Target, a bacterial DUF488 domain-containing protein: MQPGKRKIYTLGTSTRTFEEFISLLKSFGIDLIIDVRRFPTSRFEWFKKENLETLLSGESIQYLYMGKEFGGYRSGGYEAYTQSEEFQKALAALKEVSTGRNGAIVCAERFPWKCHRLSIARELEKLKFDVIHIIDEKRTWRPKRRK

Starting nanobody (VHH): QVQLVESGGGLVQAGGSLRLSCAVSGRIPSNYVFGWFRQAPGKEREFVAGIAPGYEFIYVADSAKGRFTISRDNAKNSVYLQMDSLKPEDTALYYCAAARPGGSGSDDIAASFDYWGQGTQVTVSS

This is the structural model for those sequences.
Amino acid sequence: MQPGKRKIYTLGTSTRTFEEFISLLKSFGIDLIIDVRRFPTSRFEWFKKENLETLLSGESIQYLYMGKEFGGYRSGGYEAYTQSEEFQKALAALKEVSTGRNGAIVCAERFPWKCHRLSIARELEKLKFDVIHIIDEKRTWRPKRRK
Amino acid sequence: QVQLVESGGGLVQAGGSLRLSCAVSGRIPSNYVFGWFRQAPGKEREFVAGIAPGYEFIYVADSAKGRFTISRDNAKNSVYLQMDSLKPEDTALYYCAAARPGGSGSDDIAASFDYWGQGTQVTVSS
């Protein structure tokens, strides 16, 4: 049994309006966004890093950029990067900053299957996180537990 | 190279059923994601259903939930979309698409898919 297992969410900015995005965050009680986009920009003004941080602050949601540490587009592939000392140090920092918070890891893609956040989620599960991938207000799923 | 060929489209009365097939040429790597998209005239392309590697994640759009079922059969190199309780609003050109693993960085669902079929027309008459 794992009462009190640490929970963390993931989701994508996708093509959501800010109203949709904030409603989704509030429905899950998220109070911390950890932005893991290598390039924290968007064709939508509200998802550009500077604007997103300001808008979230107005909703009492903290914004933290960790795209330098966790961003995609890694030479040799992202899976190999997860085994590096740099990634593992960043993962420990992520664990620390999310302590006592309802955090969400955010990247651009609607679904985790083609997003590096799936690899981050797998590493967090090794640290005993319960990782919940948000699709919309009514749909989530969790990675398979290690045996 | 993955090549995708859809079949099974056609004319059907409202309330009817169709089963779309997507034949995948070559071998299907176990780590690919498959999806069905549709595009009605004058509308943007819509993601309808997706199935992830190992079947650990299946998505069906709200407009089709409870009516459409996606499945994949690796032995037959095929992906299917079973469409039940069809409505005139389901009339569209339906595309099979495949995505390789790896980050795209894109907020556009369609941009995440690397391979596309030519499409099969579904027309639902009232």
């Amino acid at each position: 049994m794992q009462p009190g297992k640490r929970k963390i969410y993931t989701l994508g900015t996708s093509t959501r309006t800010f109203e949709e995005f904030i409603s989704l965050l509030k429905s899950f009680g998220i109070d911390l966004i950890i932005d893991v986009r290598r390039f924290p920009t968007s064709r939508f003004e509200w998802f550009k890093k500077e604007n997103l941080e300001t808008l979230l602050s107005g909703e009492s949601i903290q914004y933290l950029y960790m795209g330098k540490e966790f961003g995609g587009y890694r030479s040799g592939g992202y899976e190999a990067y997860t085994q590096s000392e740099e990634f593992q140090k960043a993962l420990a920092a992520l664990k620390e900053v999310s302590t006592g918070r309802n955090g969400a890891i955010v990247c651009a893609e609607r679904f985790p299957w083609k997003c590096h956040r799936l690899s981050i989620a797998r590493e967090l599960e090794k640290l005993k996180f319960d990782v919940i991938h948000i699709i919309d207000e009514k749909r989530t799923w969790r990675p398979k537990r290690r045996k | 190279q993955v090549q995708l060929v859809e079949s099974g489209g056609g004319l059907v009365q409202a309330g009817g059923s169709l089963r779309l097939s997507c034949a995948v040429s070559g071998r299907i790597p176990s780590n690919y994601v498959f999806g069905w998209f549709r595009q009605a005239p004058g509308k943007e392309r819509e993601f309808v259903a997706g199935i992830a590697p190992g079947y650990e994640f299946i998505y069906v759009a709200d407009s089709a939930k409870g009516r459409f079922t996606i499945s994949r059969d690796n032995a037959k190199n095929s992906v299917y979309l079973q469409m039940d309780s069809l409505k005139p609003e389901d009339t569209a050109l339906y595309y099979c698409a495949a995505a390789r693993p790896g980050g795209s960085g894109s907020d556009d669902i369609a941009a995440s898919f690397d391979y596309w079929g030519q499409g099969t027309q579904v027309t639902v008459s009232s």

The site combined a hydrophobic patch around target Phe111 and Trp113, extending to Ile135 and Trp141, with a polar region around Ser14, Ser42 and Arg43. The binder's CDR2 and nearby framework covered the patch and reached target Arg139, while CDR3 ran from the polar region to target Lys114. Residues are numbered sequentially along each chain, not by an antibody scheme. All structures and binding effects described here were predicted, not measured. Each variant was compared with the template, the best design up to that point.

F113L, in CDR3, ranked lower than the starting design. Binder Phe113 had packed against target Trp113, and the leucine variant could not be placed on the target with confidence. The smaller, nonaromatic side chain probably covered the indole less well.

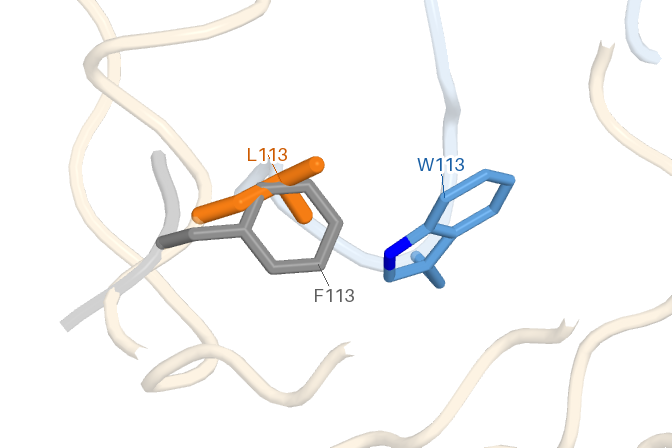
F113L beside target Trp113, with the old side chain in gray, the new one in orange and the target in blue. In every panel, a dashed line is a polar contact in that particular model; the text counts only contacts that most of the models share.

The CDR3 pair S112I/D114T was predicted to weaken binding. Binder Ser112 had rested against target Lys114, and binder Asp114 had formed a salt bridge with it. No reliable pose emerged. Losing the charge or crowding the lysine could each have been responsible.

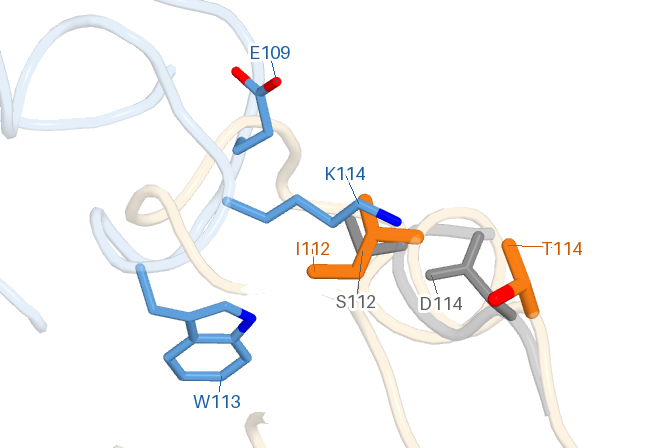
S112I/D114T laid onto the template's pose, with target Glu109, Trp113 and Lys114.

Y59H/G102L also scored below the template. Binder Tyr59 in CDR2 had lain against target Phe111, Ile135 and Arg139, whereas Gly102 in CDR3 only grazed target Lys114 and Cys115. The variant's binding mode was uncertain. Histidine offers less hydrophobic surface than tyrosine, though leucine may also have restricted the loop.

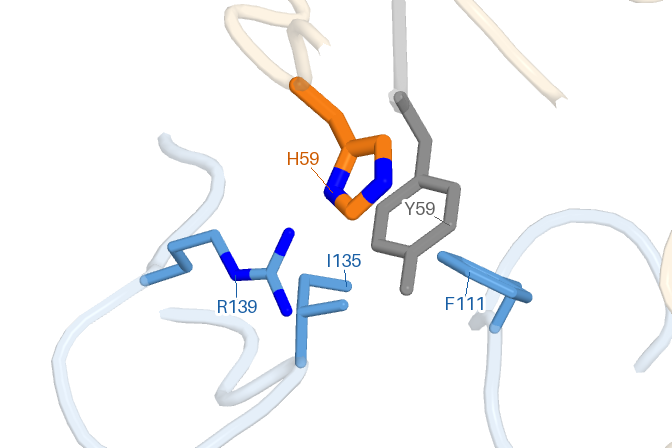
Y59H with target Phe111, Ile135 and Arg139.

A99Q/D107E, in CDR3, was predicted to strengthen binding and became the template. Binder Asp107 had touched target Ser14 and paired with Arg43. Glu107 gave up that salt bridge but packed against target Ser14, Ser42 and Phe44, and hydrogen-bonded to Ser42, to the Arg43 backbone and, through its own backbone, to Ser14. Its extra methylene plausibly let it reach further into this polar region. Binder Gln99 packed against target Lys114, which alanine had only brushed, so either substitution may have contributed. Elsewhere, binder Ala52 met target Trp113, and binder Ser104 exchanged its backbone hydrogen bonds for side-chain contact with target Tyr73.

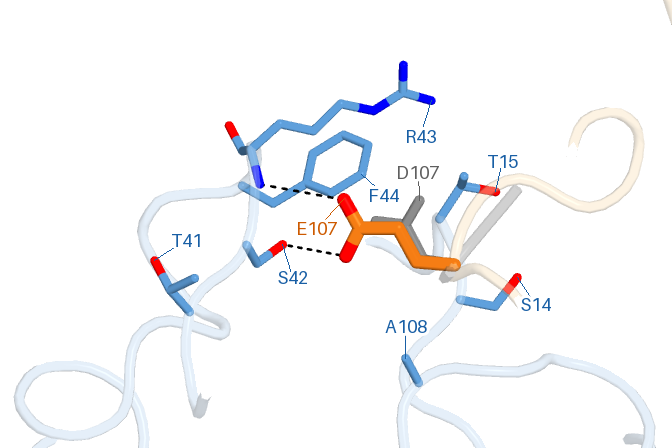
D107E among target Ser14, Thr15, Ser42, Arg43 and Phe44.

R100D/G103Q ranked about level with the template and was not kept. Binder Asp100 retained the arginine's backbone hydrogen bond to target Lys114 and added a salt bridge to it. Gln103 reached target His116, while binder Ser104 stopped packing against target Tyr73. The added contacts brought no net benefit, perhaps because exposed polar groups were already well satisfied by water.

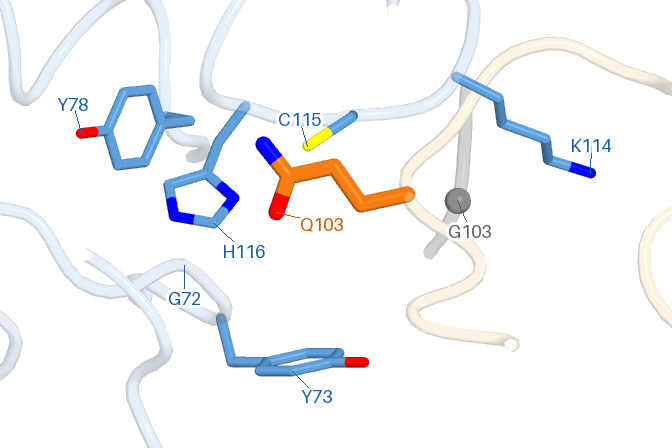
G103Q near target Tyr73, Lys114, Cys115 and His116.

E56R/E107D was expected to be a much weaker binder. Binder Glu56 in CDR2 had no consistent contact, whereas Glu107 was anchored at target Ser14, Ser42 and Phe44. The variant had no dependable pose. Shortening the anchor was a likely factor, but the starting design had docked with Asp107, so the charge reversal at position 56 may also have mattered.

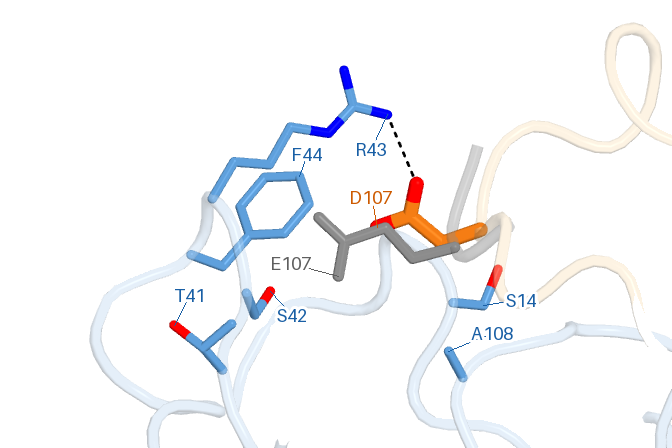
E107D with target Ser14, Ser42, Arg43 and Phe44.

F57W/R100G scored above the template and replaced it. Binder Phe57 in CDR2 had contacted target Trp113, Ile135 and Trp141. Trp57 kept Trp141 and otherwise shifted to Pro112, Leu118 and His133, suggesting that the larger ring suited this broad hydrophobic surface. Binder Gly100 lost the backbone hydrogen bond to target Lys114, but binder Asn31 formed one and Val33 packed against the lysine. Binder Tyr55 drew away from target Trp141, and Ser104 returned to a backbone bond with target Tyr73. The gain could not be assigned to either substitution alone.

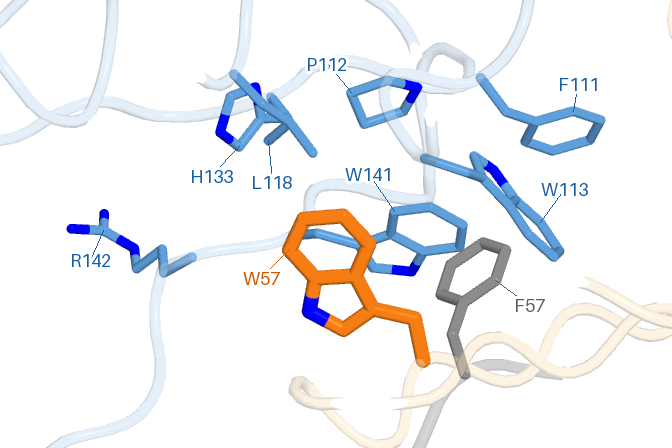
F57W with target Pro112, Trp113, Leu118, His133 and Trp141.

Y55L/D108Q ranked far lower. Binder Tyr55 had only skimmed target Arg122 and Lys144, but Asp108 in CDR3 had formed a salt bridge with target Arg43. The complex could not be modelled confidently. Glutamine's lack of charge offered one explanation, although an effect of Leu55 was not excluded.

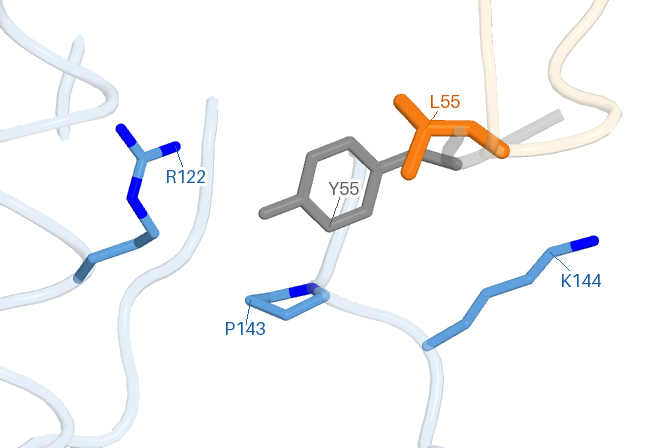
Y55L laid onto the template's pose, near target Arg122, Pro143 and Lys144.

W57I/S106W was predicted to be very harmful. Binder Trp57 had spanned target Pro112 to Trp141, while Ser106 made only marginal contact with target Ala108 and Glu109. No convincing pose was found. Isoleucine probably could not fill the indole's place, and a bulky residue at position 106 may have disturbed CDR3.

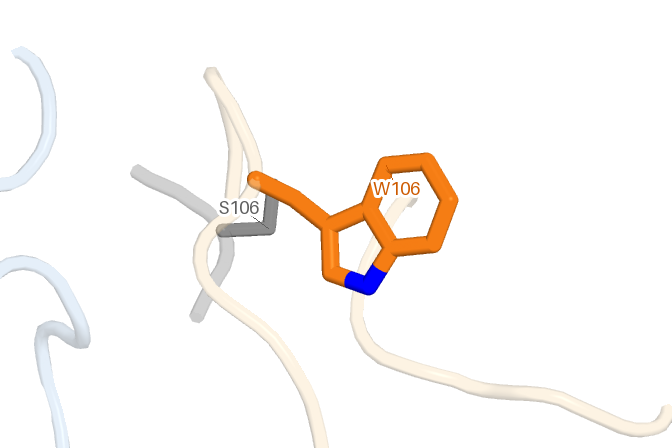
S106W laid onto the template's pose, with no target residue close enough to be drawn.

D108A alone scored far below the template. It removed the carboxylate that paired with target Arg43 and left the binder without a well-defined pose. Binder Asp108 therefore appeared important, whether for that pairing, for the shape of CDR3 or for both.

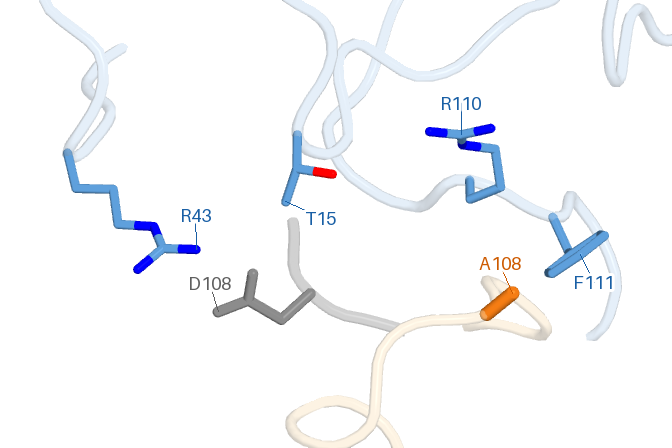
D108A laid onto the template's pose, with target Thr15, Arg43, Arg110 and Phe111.

The conservative CDR2 substitution I51L was predicted to weaken binding. Binder Ile51 had only grazed target Trp113, and leucine made no lasting contact. However, binder Trp57 lost its packing against target Pro112 and Leu118, and Tyr59 lost contact with target Trp113. Ile51 probably acted indirectly, by positioning these aromatic residues.

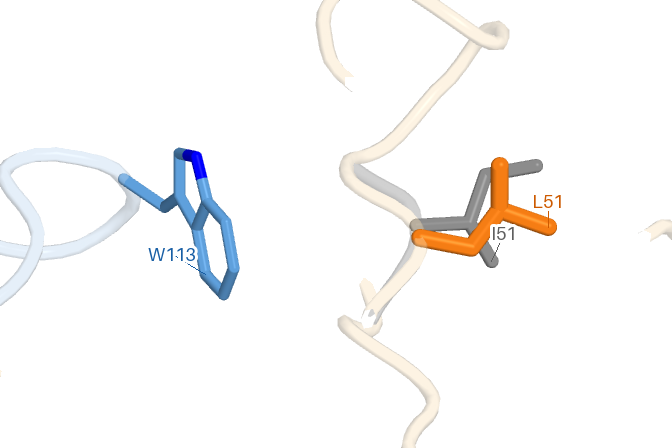
I51L near target Trp113.

Y32R/G103R ranked far below the template. Binder Tyr32 in CDR1 and Gly103 in CDR3 had both lain at the edge of target Lys114, with Gly103 also near Tyr73 and Glu109. The variant's placement was unresolved. Added positive charge beside the lysine may have been repulsive, or the long side chains may have distorted the loops.

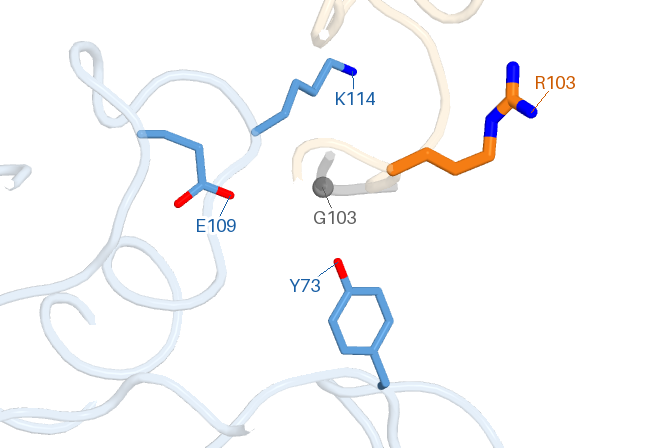
G103R laid onto the template's pose, with target Tyr73, Glu109 and Lys114.

N31S/P101I was predicted to be harmless but offered no gain, and the template stood. Binder Ser31 kept asparagine's hydrogen bond to target Lys114, as expected of a bond made by the backbone. Ile101 lost proline's slight contact with that lysine. The bond from binder Ser104 to target Tyr73 and the salt bridge from binder Asp108 to target Arg43 also disappeared, suggesting that the bridge was not the whole of Asp108's role.

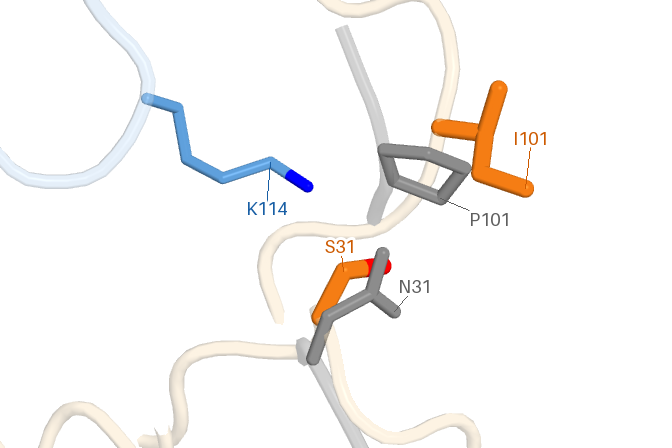
N31S/P101I beside target Lys114.

N31Y/E107L was expected to bind much more weakly. Binder Asn31 had supplied a backbone bond to target Lys114, and Glu107 had hydrogen-bonded to target Ser14 and Ser42. No trustworthy pose was obtained. Leucine cannot reproduce a carboxylate's hydrogen bonds, though the bulk of Tyr31 may have added to the loss.

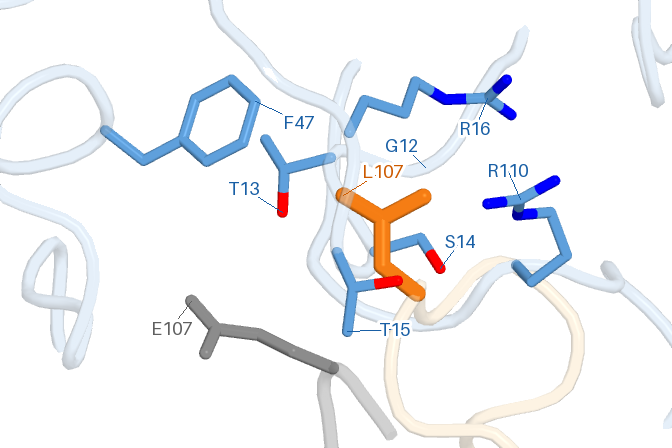
E107L laid onto the template's pose, near target Thr13, Ser14, Thr15, Phe47 and Arg110.

W57L/D108Y scored far lower. It removed both the binder's indole from target Pro112, Leu118, His133 and Trp141 and the acid facing target Arg43, and the pose became uncertain. Since replacing Asp108 alone had already been very costly, the result said little about leucine at position 57.

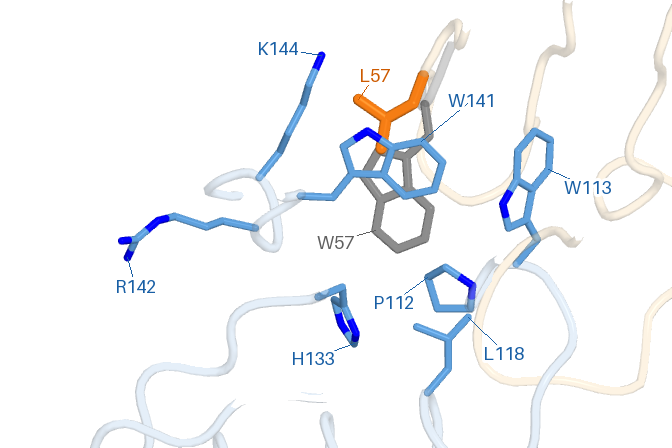
W57L laid onto the template's pose, with target Pro112, Trp113, Leu118, His133 and Trp141.

Y32E was predicted to be helpful and was carried forward. Like the tyrosine, binder Glu32 made only slight contact with target Lys114, so direct contacts did not explain the gain. Binder Gly100 acquired a backbone hydrogen bond to that lysine and Trp57 a hydrogen bond to the target Arg142 backbone, while Gln99 stopped packing against the lysine. Longer-range attraction to Lys114 or a small loop adjustment was plausible.

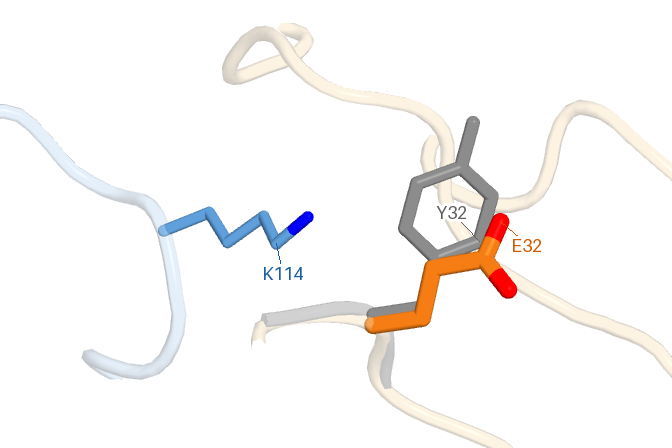
Y32E near target Lys114.

G100I/S104G ranked far lower than the new template. Binder Gly100 had bonded to target Lys114 through its backbone, whereas Ser104 lay only loosely against target Glu109. No confident model of the complex resulted. Either substitution could have altered the conformation of CDR3.

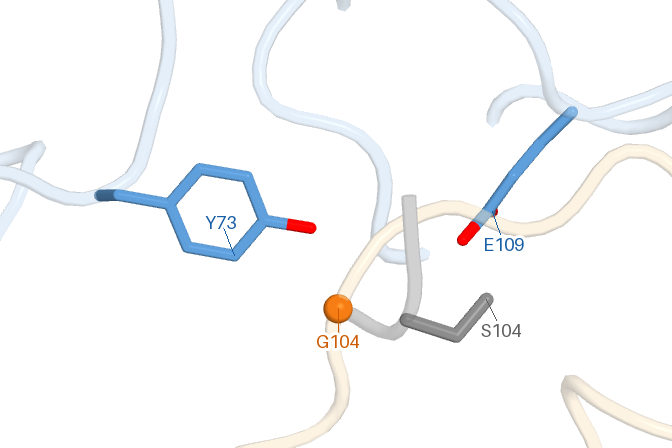
S104G near target Tyr73 and Glu109.

G100I by itself was also predicted to weaken binding greatly, so S104G was not needed for the preceding loss. The variant again lacked a reliable pose. Earlier designs had accommodated arginine and aspartate here, which argued against size alone as the cause. Isoleucine's branching next to the backbone may have disfavored the conformation that bonded to target Lys114.

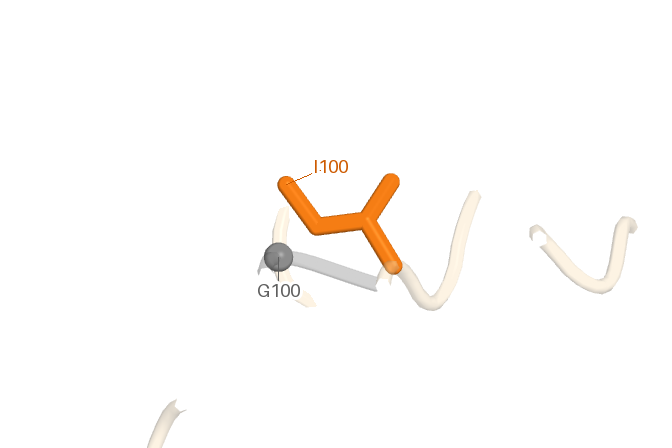
G100I, with no target residue close enough to be drawn.

The best design carried Y32E/F57W/A99Q/R100G/D107E. It ranked far higher than the starting nanobody, and its interface was predicted with moderate confidence.

Final sequence: QVQLVESGGGLVQAGGSLRLSCAVSGRIPSNEVFGWFRQAPGKEREFVAGIAPGYEWIYVADSAKGRFTISRDNAKNSVYLQMDSLKPEDTALYYCAAQGPGGSGSEDIAASFDYWGQGTQVTVSS

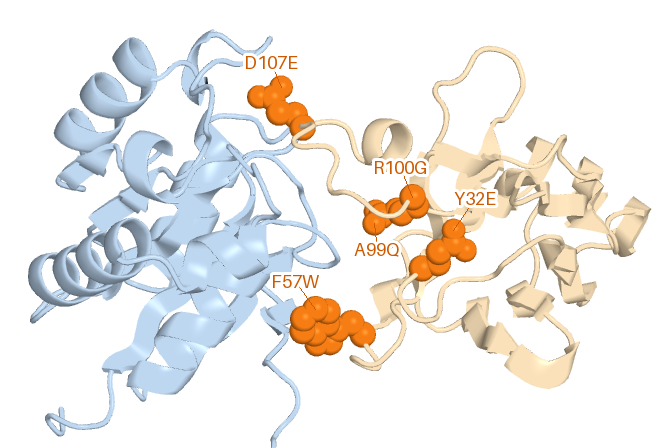
The final complex, with the target in pale blue, the binder in pale orange and the side chains that differ from the start as orange spheres.

Overall, the predictions favored broad hydrophobic coverage of the target patch. Binder Trp57 and Tyr59 supplied large aromatic faces across target Phe111, Pro112, Trp113, Leu118, Ile135 and Trp141. Binder Val33, Phe47, Ala52 and Ile109 completed the packing, and Ile51 appeared to support CDR2. Around the patch, the predictions favored acidic binder residues: Glu107 at target Ser14 and Ser42, Asp108 opposite Arg43 and Glu32 near Lys114. Binder Asp62, never varied, paired with target Arg139, and the backbones of binder Val60, Gly100 and Gly105 bonded to target Arg139, Lys114 and Glu109, respectively.

The clearest changes to avoid, each predicted to be harmful alone, were removing the acid at binder position 108, placing isoleucine at 100, and placing leucine at 51 or 113. Paired substitutions also argued, less directly, against smaller side chains at 57 and 59, a shorter or nonpolar residue at 107, and added positive charge near target Lys114.